What the predictions favor in a minibinder for formylmethanofuran dehydrogenase

A loop arginine stands out at this site on archaeal formylmethanofuran dehydrogenase, because both contacting helices of the starting 74-residue minibinder reach it. Nothing here has been measured: all structures and outcomes come from computer prediction.

Target sequence: MAEINLTLKKQPEFPLEADLISPDILAGKTQTEIKDLDLYLGNKTVKLGDYFEIKGKSGETKDLKIVIDGDLSNVKRIGEKMSAGEIVINGDVGMHVGNRMTGGKITVNGNTDDWAGAMLEGGELLINGNAGNYVGAAYRGFWKGMKDGVIKVSGKIGNEAMLWARNSKGANKWPTLYCGGAGAFLGIHNHGGTIVVDGDVDRCAGADQAWGTIVIKGSVSRKLPSYKKVGEVSEVELPNGEKIKGKFIEYSGDHSVKKETNGRLYIAA

Starting binder: MSIESLLLKIHLIFDAIYSEIDPRIKDFLKENNIRNLYRFIEDYIHRYFNRLLYKIIDDLDNDEFLEEFEEEEE

Here is the predicted structure of the unmutated complex.
Amino acid sequence: MAEINLTLKKQPEFPLEADLISPDILAGKTQTEIKDLDLYLGNKTVKLGDYFEIKGKSGETKDLKIVIDGDLSNVKRIGEKMSAGEIVINGDVGMHVGNRMTGGKITVNGNTDDWAGAMLEGGELLINGNAGNYVGAAYRGFWKGMKDGVIKVSGKIGNEAMLWARNSKGANKWPTLYCGGAGAFLGIHNHGGTIVVDGDVDRCAGADQAWGTIVIKGSVSRKLPSYKKVGEVSEVELPNGEKIKGKFIEYSGDHSVKKETNGRLYIAA
Amino acid sequence: MSIESLLLKIHLIFDAIYSEIDPRIKDFLKENNIRNLYRFIEDYIHRYFNRLLYKIIDDLDNDEFLEEFEEEEE
């Protein structure tokens, strides 16, 4: 596997748009060509080499690994639309990491800001830290968000994770989120996403869910009254075939949506 | 109507308002040739809009408000 190493050498004064930092874009380029890539910094265009020291040699997209070192908390959209290959970020990263990914793998060894994995269509986003709001969510104005892929966050995430998540028609693909804890409106408008939370969840989990599976191993601050208890189970089988053992109360909902709802909410008993 | 149903309705109202505003912002930026700032402005607008939404949600979900709301049933 070919490897490019990027080290942040200068903190941007404004958010730096790094949508060009992906295996798809860097594939086959020399270090000089990578240094000369234009990035937006507010109303200015800057060179990638102005902010990153570059080492290593590129290759084909599927065989390229990009390792990024530094505090990237003001660097946005790393891995946008990524289709293959690998990105490893050693540090915190800004908004929209991995948004619209279709394949490949991103690992963040740190925290992310809002919109991590927004509009994901495939691939894997692994966050070894906390994430902000809107993990795996649709951008506002869209009625179809995350369609496939896996997001795993070891820490806590914010509000409205998996907003408008939607399974692929006919393909039996289940966009999936695993996290350590979540804020309000987890899985709002969910249409086929799978969500597993190891810890606690704030209010309104599963609001307006029509399809999908939400499993909460911790406590929920307030369960929606529109969810109806349908039983107790000793394990939950996820759409992907994974079985989660434990005692759960099974609820159907959200019954405030149209007549037909196949949503399930499992809360540890 | 439960407080949770009210909070969801407020959330839906904000989604509707944003859906009206967002295209106008995009059109303005295009007409004035500010395309290089598009993502910066959009992210800023998203962030403040969502902060306002959750300010309203949190204020309405206040324990003192809940107590008054429930007591008005008498």

Replacements are always in the binder, and each round is built from and compared with the running best, initially the starting design.

Round 1. This variant carries Glu4 to Ala and Tyr54 to Trp, and it is the weaker predicted binder. On helix 1, Ala4 gives up the salt bridge to target Arg222 and packs only against target Leu224. On helix 2, Trp54 keeps the tyrosine's contacts and adds target Tyr134 and Ala184. The lost charge is the likelier cause, though neither replacement is isolated.

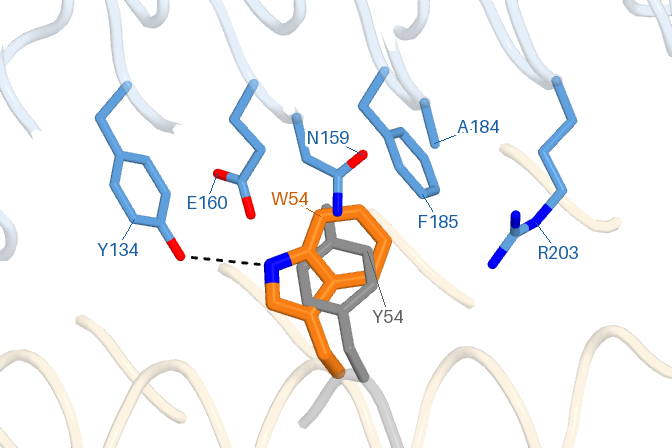
Tyr54 to Trp near target Tyr134, Glu160 and Phe185, with the old side chain gray, the new one orange and target residues blue. Each close-up shows one of several predicted models, with close polar atoms joined by dashes; some don't hold up in repeat predictions, and the text doesn't count them.

Round 2. Glu4 to Asp, Arg39 to Lys, Phe40 to Gly and Asp61 to Leu are evaluated together, and the modelled binder is looser than the running best. It cannot be placed reliably, so its contacts are unknown. Leucine cannot reproduce Asp61's salt bridges to target Arg203 and Arg222, and glycine may destabilize helix 2, but any of the replacements could contribute.

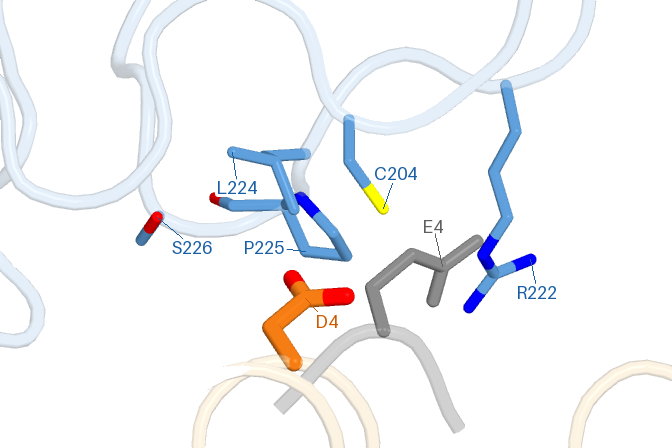
Glu4 to Asp beside target Cys204, Arg222, Leu224 and Pro225.

Round 3. With His11 to Arg and His46 to Asp, the binder is predicted to bind more avidly. Arg11 turns a hydrogen bond with target Glu160 into a salt bridge, despite lying near the positive target Arg140. His46 had no lasting contact, whereas Asp46 pairs with that arginine and hydrogen-bonds to target Trp115. Better charge matching plausibly explains the gain, and both replacements carry forward.

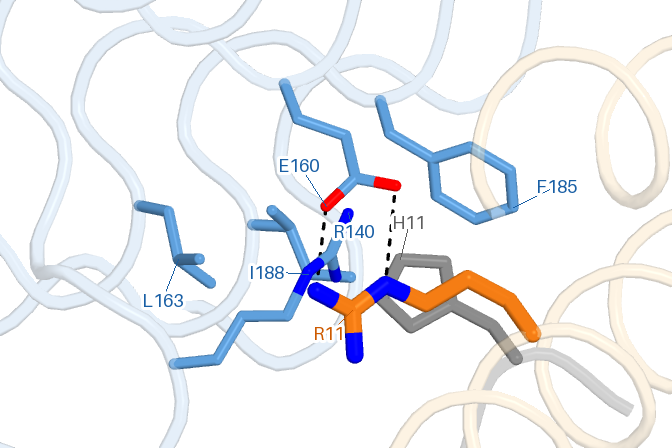
His11 to Arg among target Arg140, Glu160 and Ile188.

Round 4. Glu4 to Asp, alone this time, is expected to strengthen the complex. The shorter acid keeps the salt bridge to target Arg222 and adds packing against that residue and target Pro225, suggesting a snugger fit. Asp4 stays, and it probably was not the trouble in round 2.

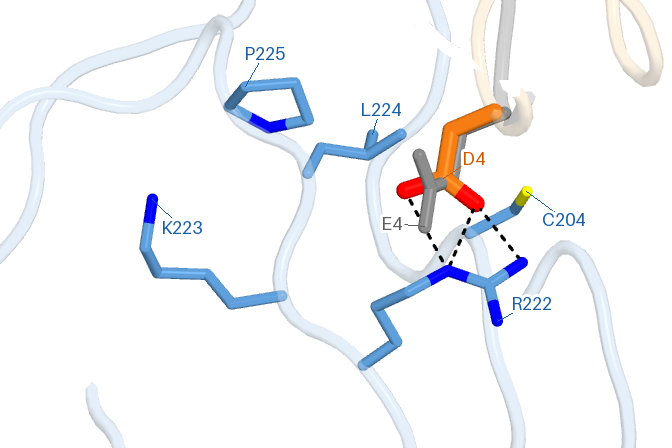
Glu4 to Asp with target Arg222, Leu224 and Pro225.

Round 5. The variant with Leu8 to Phe, Tyr18 to Phe, Arg47 to Lys and Glu70 to Asp is the stronger predicted binder. Phe8 retains the leucine's contacts with target Phe185, Ala207 and Asp208 and also reaches Ile188 and His189. Lys47 preserves the salt bridges to target Asp113 and Asp114 while adding packing on Met95. Phe18 rests on target Arg140 as the tyrosine did, and position 70 stays clear of the interface. Fuller hydrophobic packing is a reasonable explanation, but credit belongs to the whole set, which is kept.

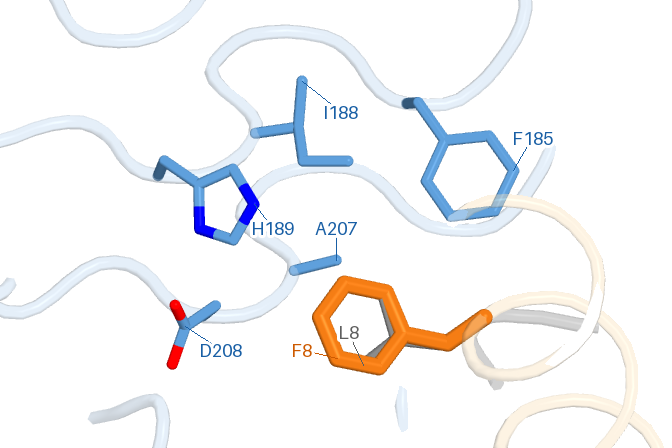
Leu8 to Phe against target Phe185, Ile188, His189, Ala207 and Asp208.

Round 6. Next come Asp15 to Asn and Glu74 to Gln, and the result is a looser binder in the model. Asn15 hydrogen-bonds to target Arg140, which Asp15 only grazes in the running best, and position 74 has no persistent contact either way. The contacts do not explain the decline, although both replacements remove negative charge.

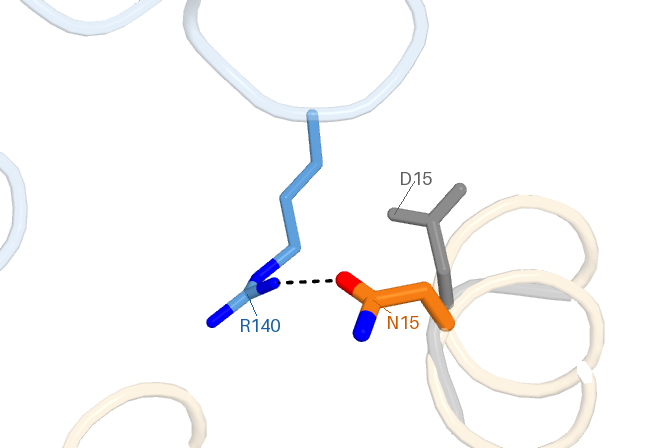
Asp15 to Asn next to target Arg140.

Round 7. With Phe40 to Asn, Asn50 to Thr and Leu53 to Phe, the binder is expected to bind less avidly. Asn40 keeps target Phe14 but loses Pro15 and Gly42. Thr50 adds a hydrogen bond to target Arg140, and Phe53 gains packing on target Phe185. With gains and losses mixed on helix 2, the cause is unclear.

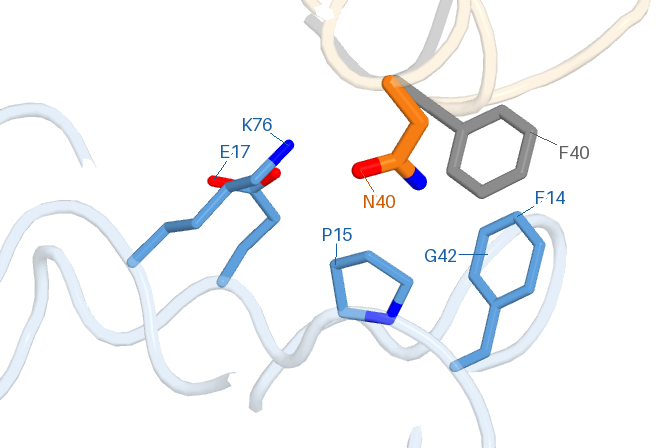
Phe40 to Asn near target Phe14, Pro15 and Gly42.

Round 8. Phe40 to Trp with Lys47 to Leu is predicted to weaken the complex. Trp40 still covers target Phe14 and Pro15, missing only Gly42. Leu47, however, loses target Met95 and the salt bridges to Asp113 and Asp114. Leaving that acidic pair without a positive partner looks like the larger cost.

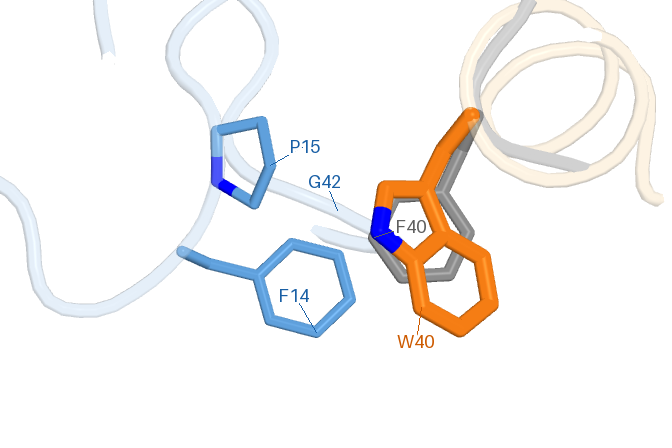
Phe40 to Trp by target Phe14, Pro15 and Gly42.

Round 9. This variant combines Asp4 to Phe, Leu7 to Gln, Ser19 to Thr and Asn36 to Phe, and its predicted binding is much weaker. Phe4 packs well but cannot form the salt bridge to target Arg222. Gln7 stays peripheral, Thr19 loses a faint touch on target Gly141, and Phe36 adds packing on target Asn43. As in round 1, losing the acid at position 4 accompanies a decline, though other replacements may contribute.

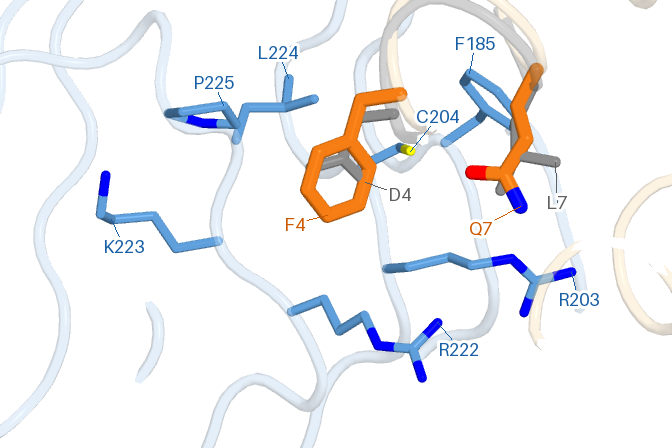
Asp4 to Phe and Leu7 to Gln near target Phe185, Arg203, Arg222 and Leu224.

Round 10. Arg24 to Ile, Asp61 to Ile and Glu68 to Lys are under evaluation, and the computed binder is far looser than the running best. Positions 24 and 68 do not engage the target before or after. Ile61 merely brushes target Arg203, where the aspartate bridged both Arg203 and Arg222, making it the natural suspect. Binder Phe8 also loses some packing.

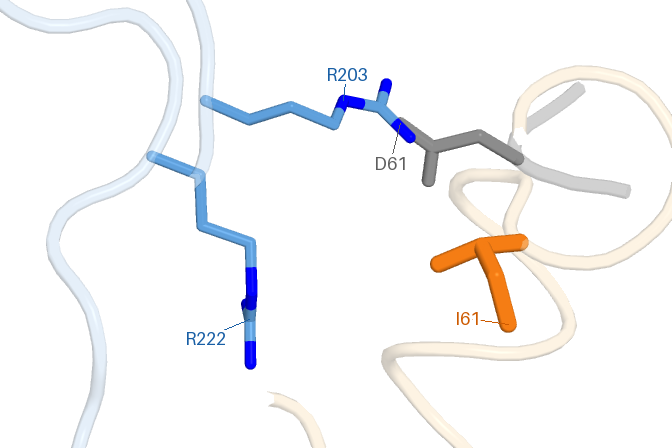
Asp61 to Ile facing target Arg203 and Arg222.

Round 11. With Asp15 to Asn, Ile34 to Leu, Lys47 to Arg and Asp61 to Ile, the binder is predicted to bind far less avidly. No dependable arrangement of the complex emerges. Arginine at position 47 paired with target Asp113 and Asp114 in earlier designs, so suspicion falls more on the removed acids, particularly Asp61.

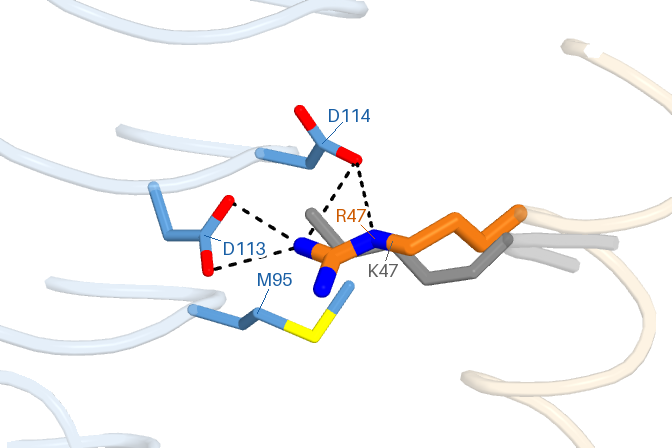
Lys47 to Arg near target Met95, Asp113 and Asp114.

Round 12. Leu12 to Val is expected to leave the complex essentially unchanged. Both side chains just skim target His189, so this helix 1 position seems to contribute little. The running best keeps leucine.

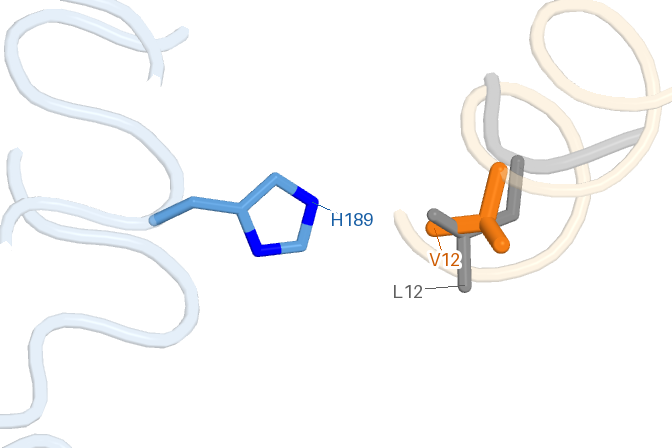
Leu12 to Val beside target His189.

Round 13. The variant with Ser19 to Leu, Ile41 to Val and Asn50 to Thr is the stronger binder in the prediction. Leu19 packs against target Arg140 and Gly141, where serine hardly reached Gly141. Thr50 keeps the hydrogen bond to target Tyr134, packs on it, and adds a hydrogen bond to Arg140. Position 41 stays out of contact. Closer enclosure of the arginine may explain the gain, and all three replacements carry forward.

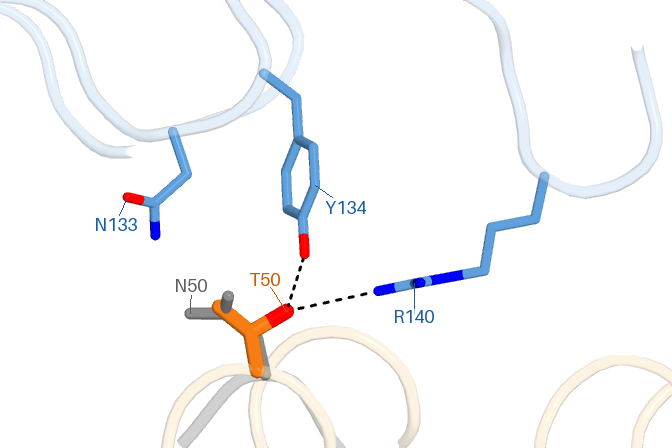
Asn50 to Thr with target Asn133, Tyr134 and Arg140.

Round 14. Arg39 to Ser is evaluated alone, and the modelled binder is much looser than the running best. On helix 2, Arg39 forms salt bridges with target Glu17, Asp19 and Glu80. Serine hydrogen-bonds to target Glu17, Lys76 and Arg77 instead, and binder Asp46 loses its hydrogen bond to target Trp115. The acidic cluster apparently needs a long, positive side chain, even with target Arg77 close by.

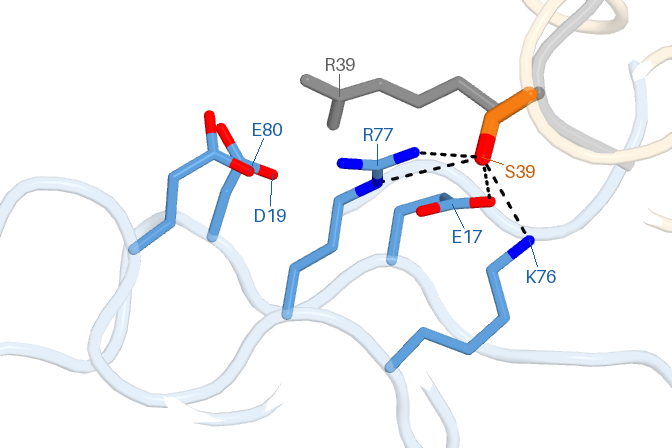
Arg39 to Ser among target Glu17, Asp19, Lys76, Arg77 and Glu80.

Round 15. With Phe40 to Asn and Tyr48 to Gln, the binder is expected to bind about as before, and neither is kept. Asn40 holds target Phe14 and loses Pro15, while position 48 remains off the interface. The ring at position 40 therefore seems dispensable. Since Thr50 also appears in an improved design, Phe53 becomes the suspect for round 7, although the backgrounds differ.

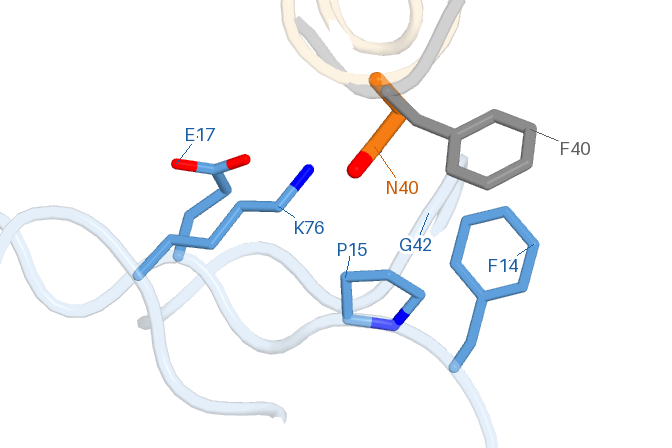
Phe40 to Asn alongside target Phe14 and Pro15.

Round 16. Asp4 to Asn is predicted to weaken the complex. The salt bridge to target Arg222 becomes a neutral hydrogen bond, and packing on target Pro225 disappears. Because the two side chains are nearly the same size, this is good evidence that the charge itself matters.

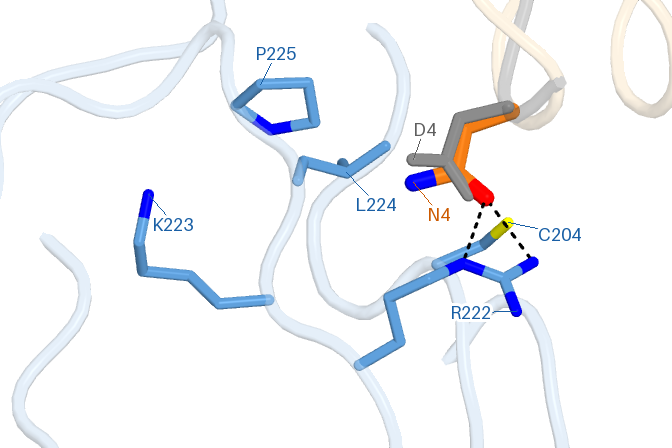
Asp4 to Asn by target Arg222, Leu224 and Pro225.

Round 17. The variant with Asp61 to Ile and Glu74 to Gln is by far the weaker predicted binder, and its position on the target is uncertain. Glu74 had no stable contact, whereas Asp61 paired with target Arg203 and Arg222. Asp61 is never replaced alone, but every variant lacking it fares worse, which points to those salt bridges.

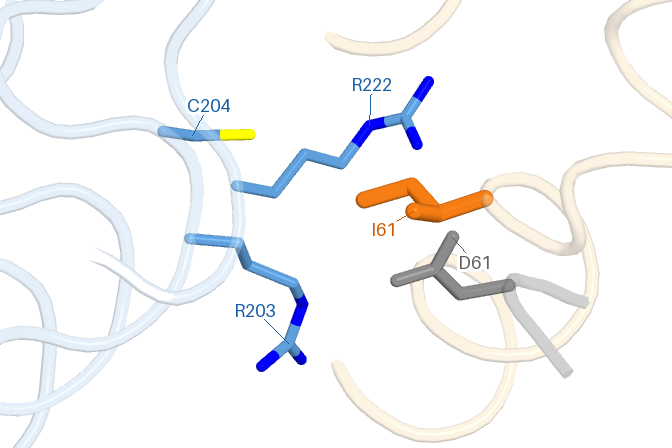
Asp61 to Ile near target Arg203, Cys204 and Arg222.

The best design overall comes from round 13, with a confidently modelled interface and far stronger predicted binding than the start.

Final binder: MSIDSLLFKIRLIFDAIFLEIDPRIKDFLKENNIRNLYRFVEDYIDKYFTRLLYKIIDDLDNDEFLEEFDEEEE

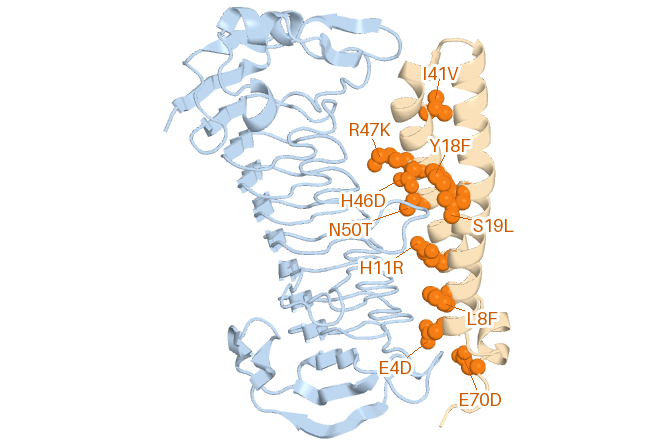
The whole final complex, with the target pale blue, the binder pale orange and side chains that differ from the start as orange spheres.

The predictions favor matching this target's charged patches. Target Arg203 and Arg222 call for binder acids: Asp4, preferred over glutamate, and Asp61, alongside the unvaried Asp58. The target's acidic spots call for positive side chains, with Arg39 at Glu17, Asp19 and Glu80, Lys47 at Asp113 and Asp114, and Arg11 at Glu160. Binder Asp43, also unvaried, pairs with target Lys76 and Arg77.

Around target Arg140, the favored design supplies acids at 15 and 46, a hydrogen bond from Thr50, and hydrophobic cover from Phe18 and Leu19. Binder Phe8 and Tyr54 lay aromatic rings against the surface around target Phe185. Support for these choices comes from combined replacements, while binder positions 12, 40 and 48 look tolerant of those in the neutral rounds. Above all, the predictions argue against removing the charge at binder positions 4, 39 and 61, and probably 47, even when a neutral side chain offers packing or hydrogen bonds in return.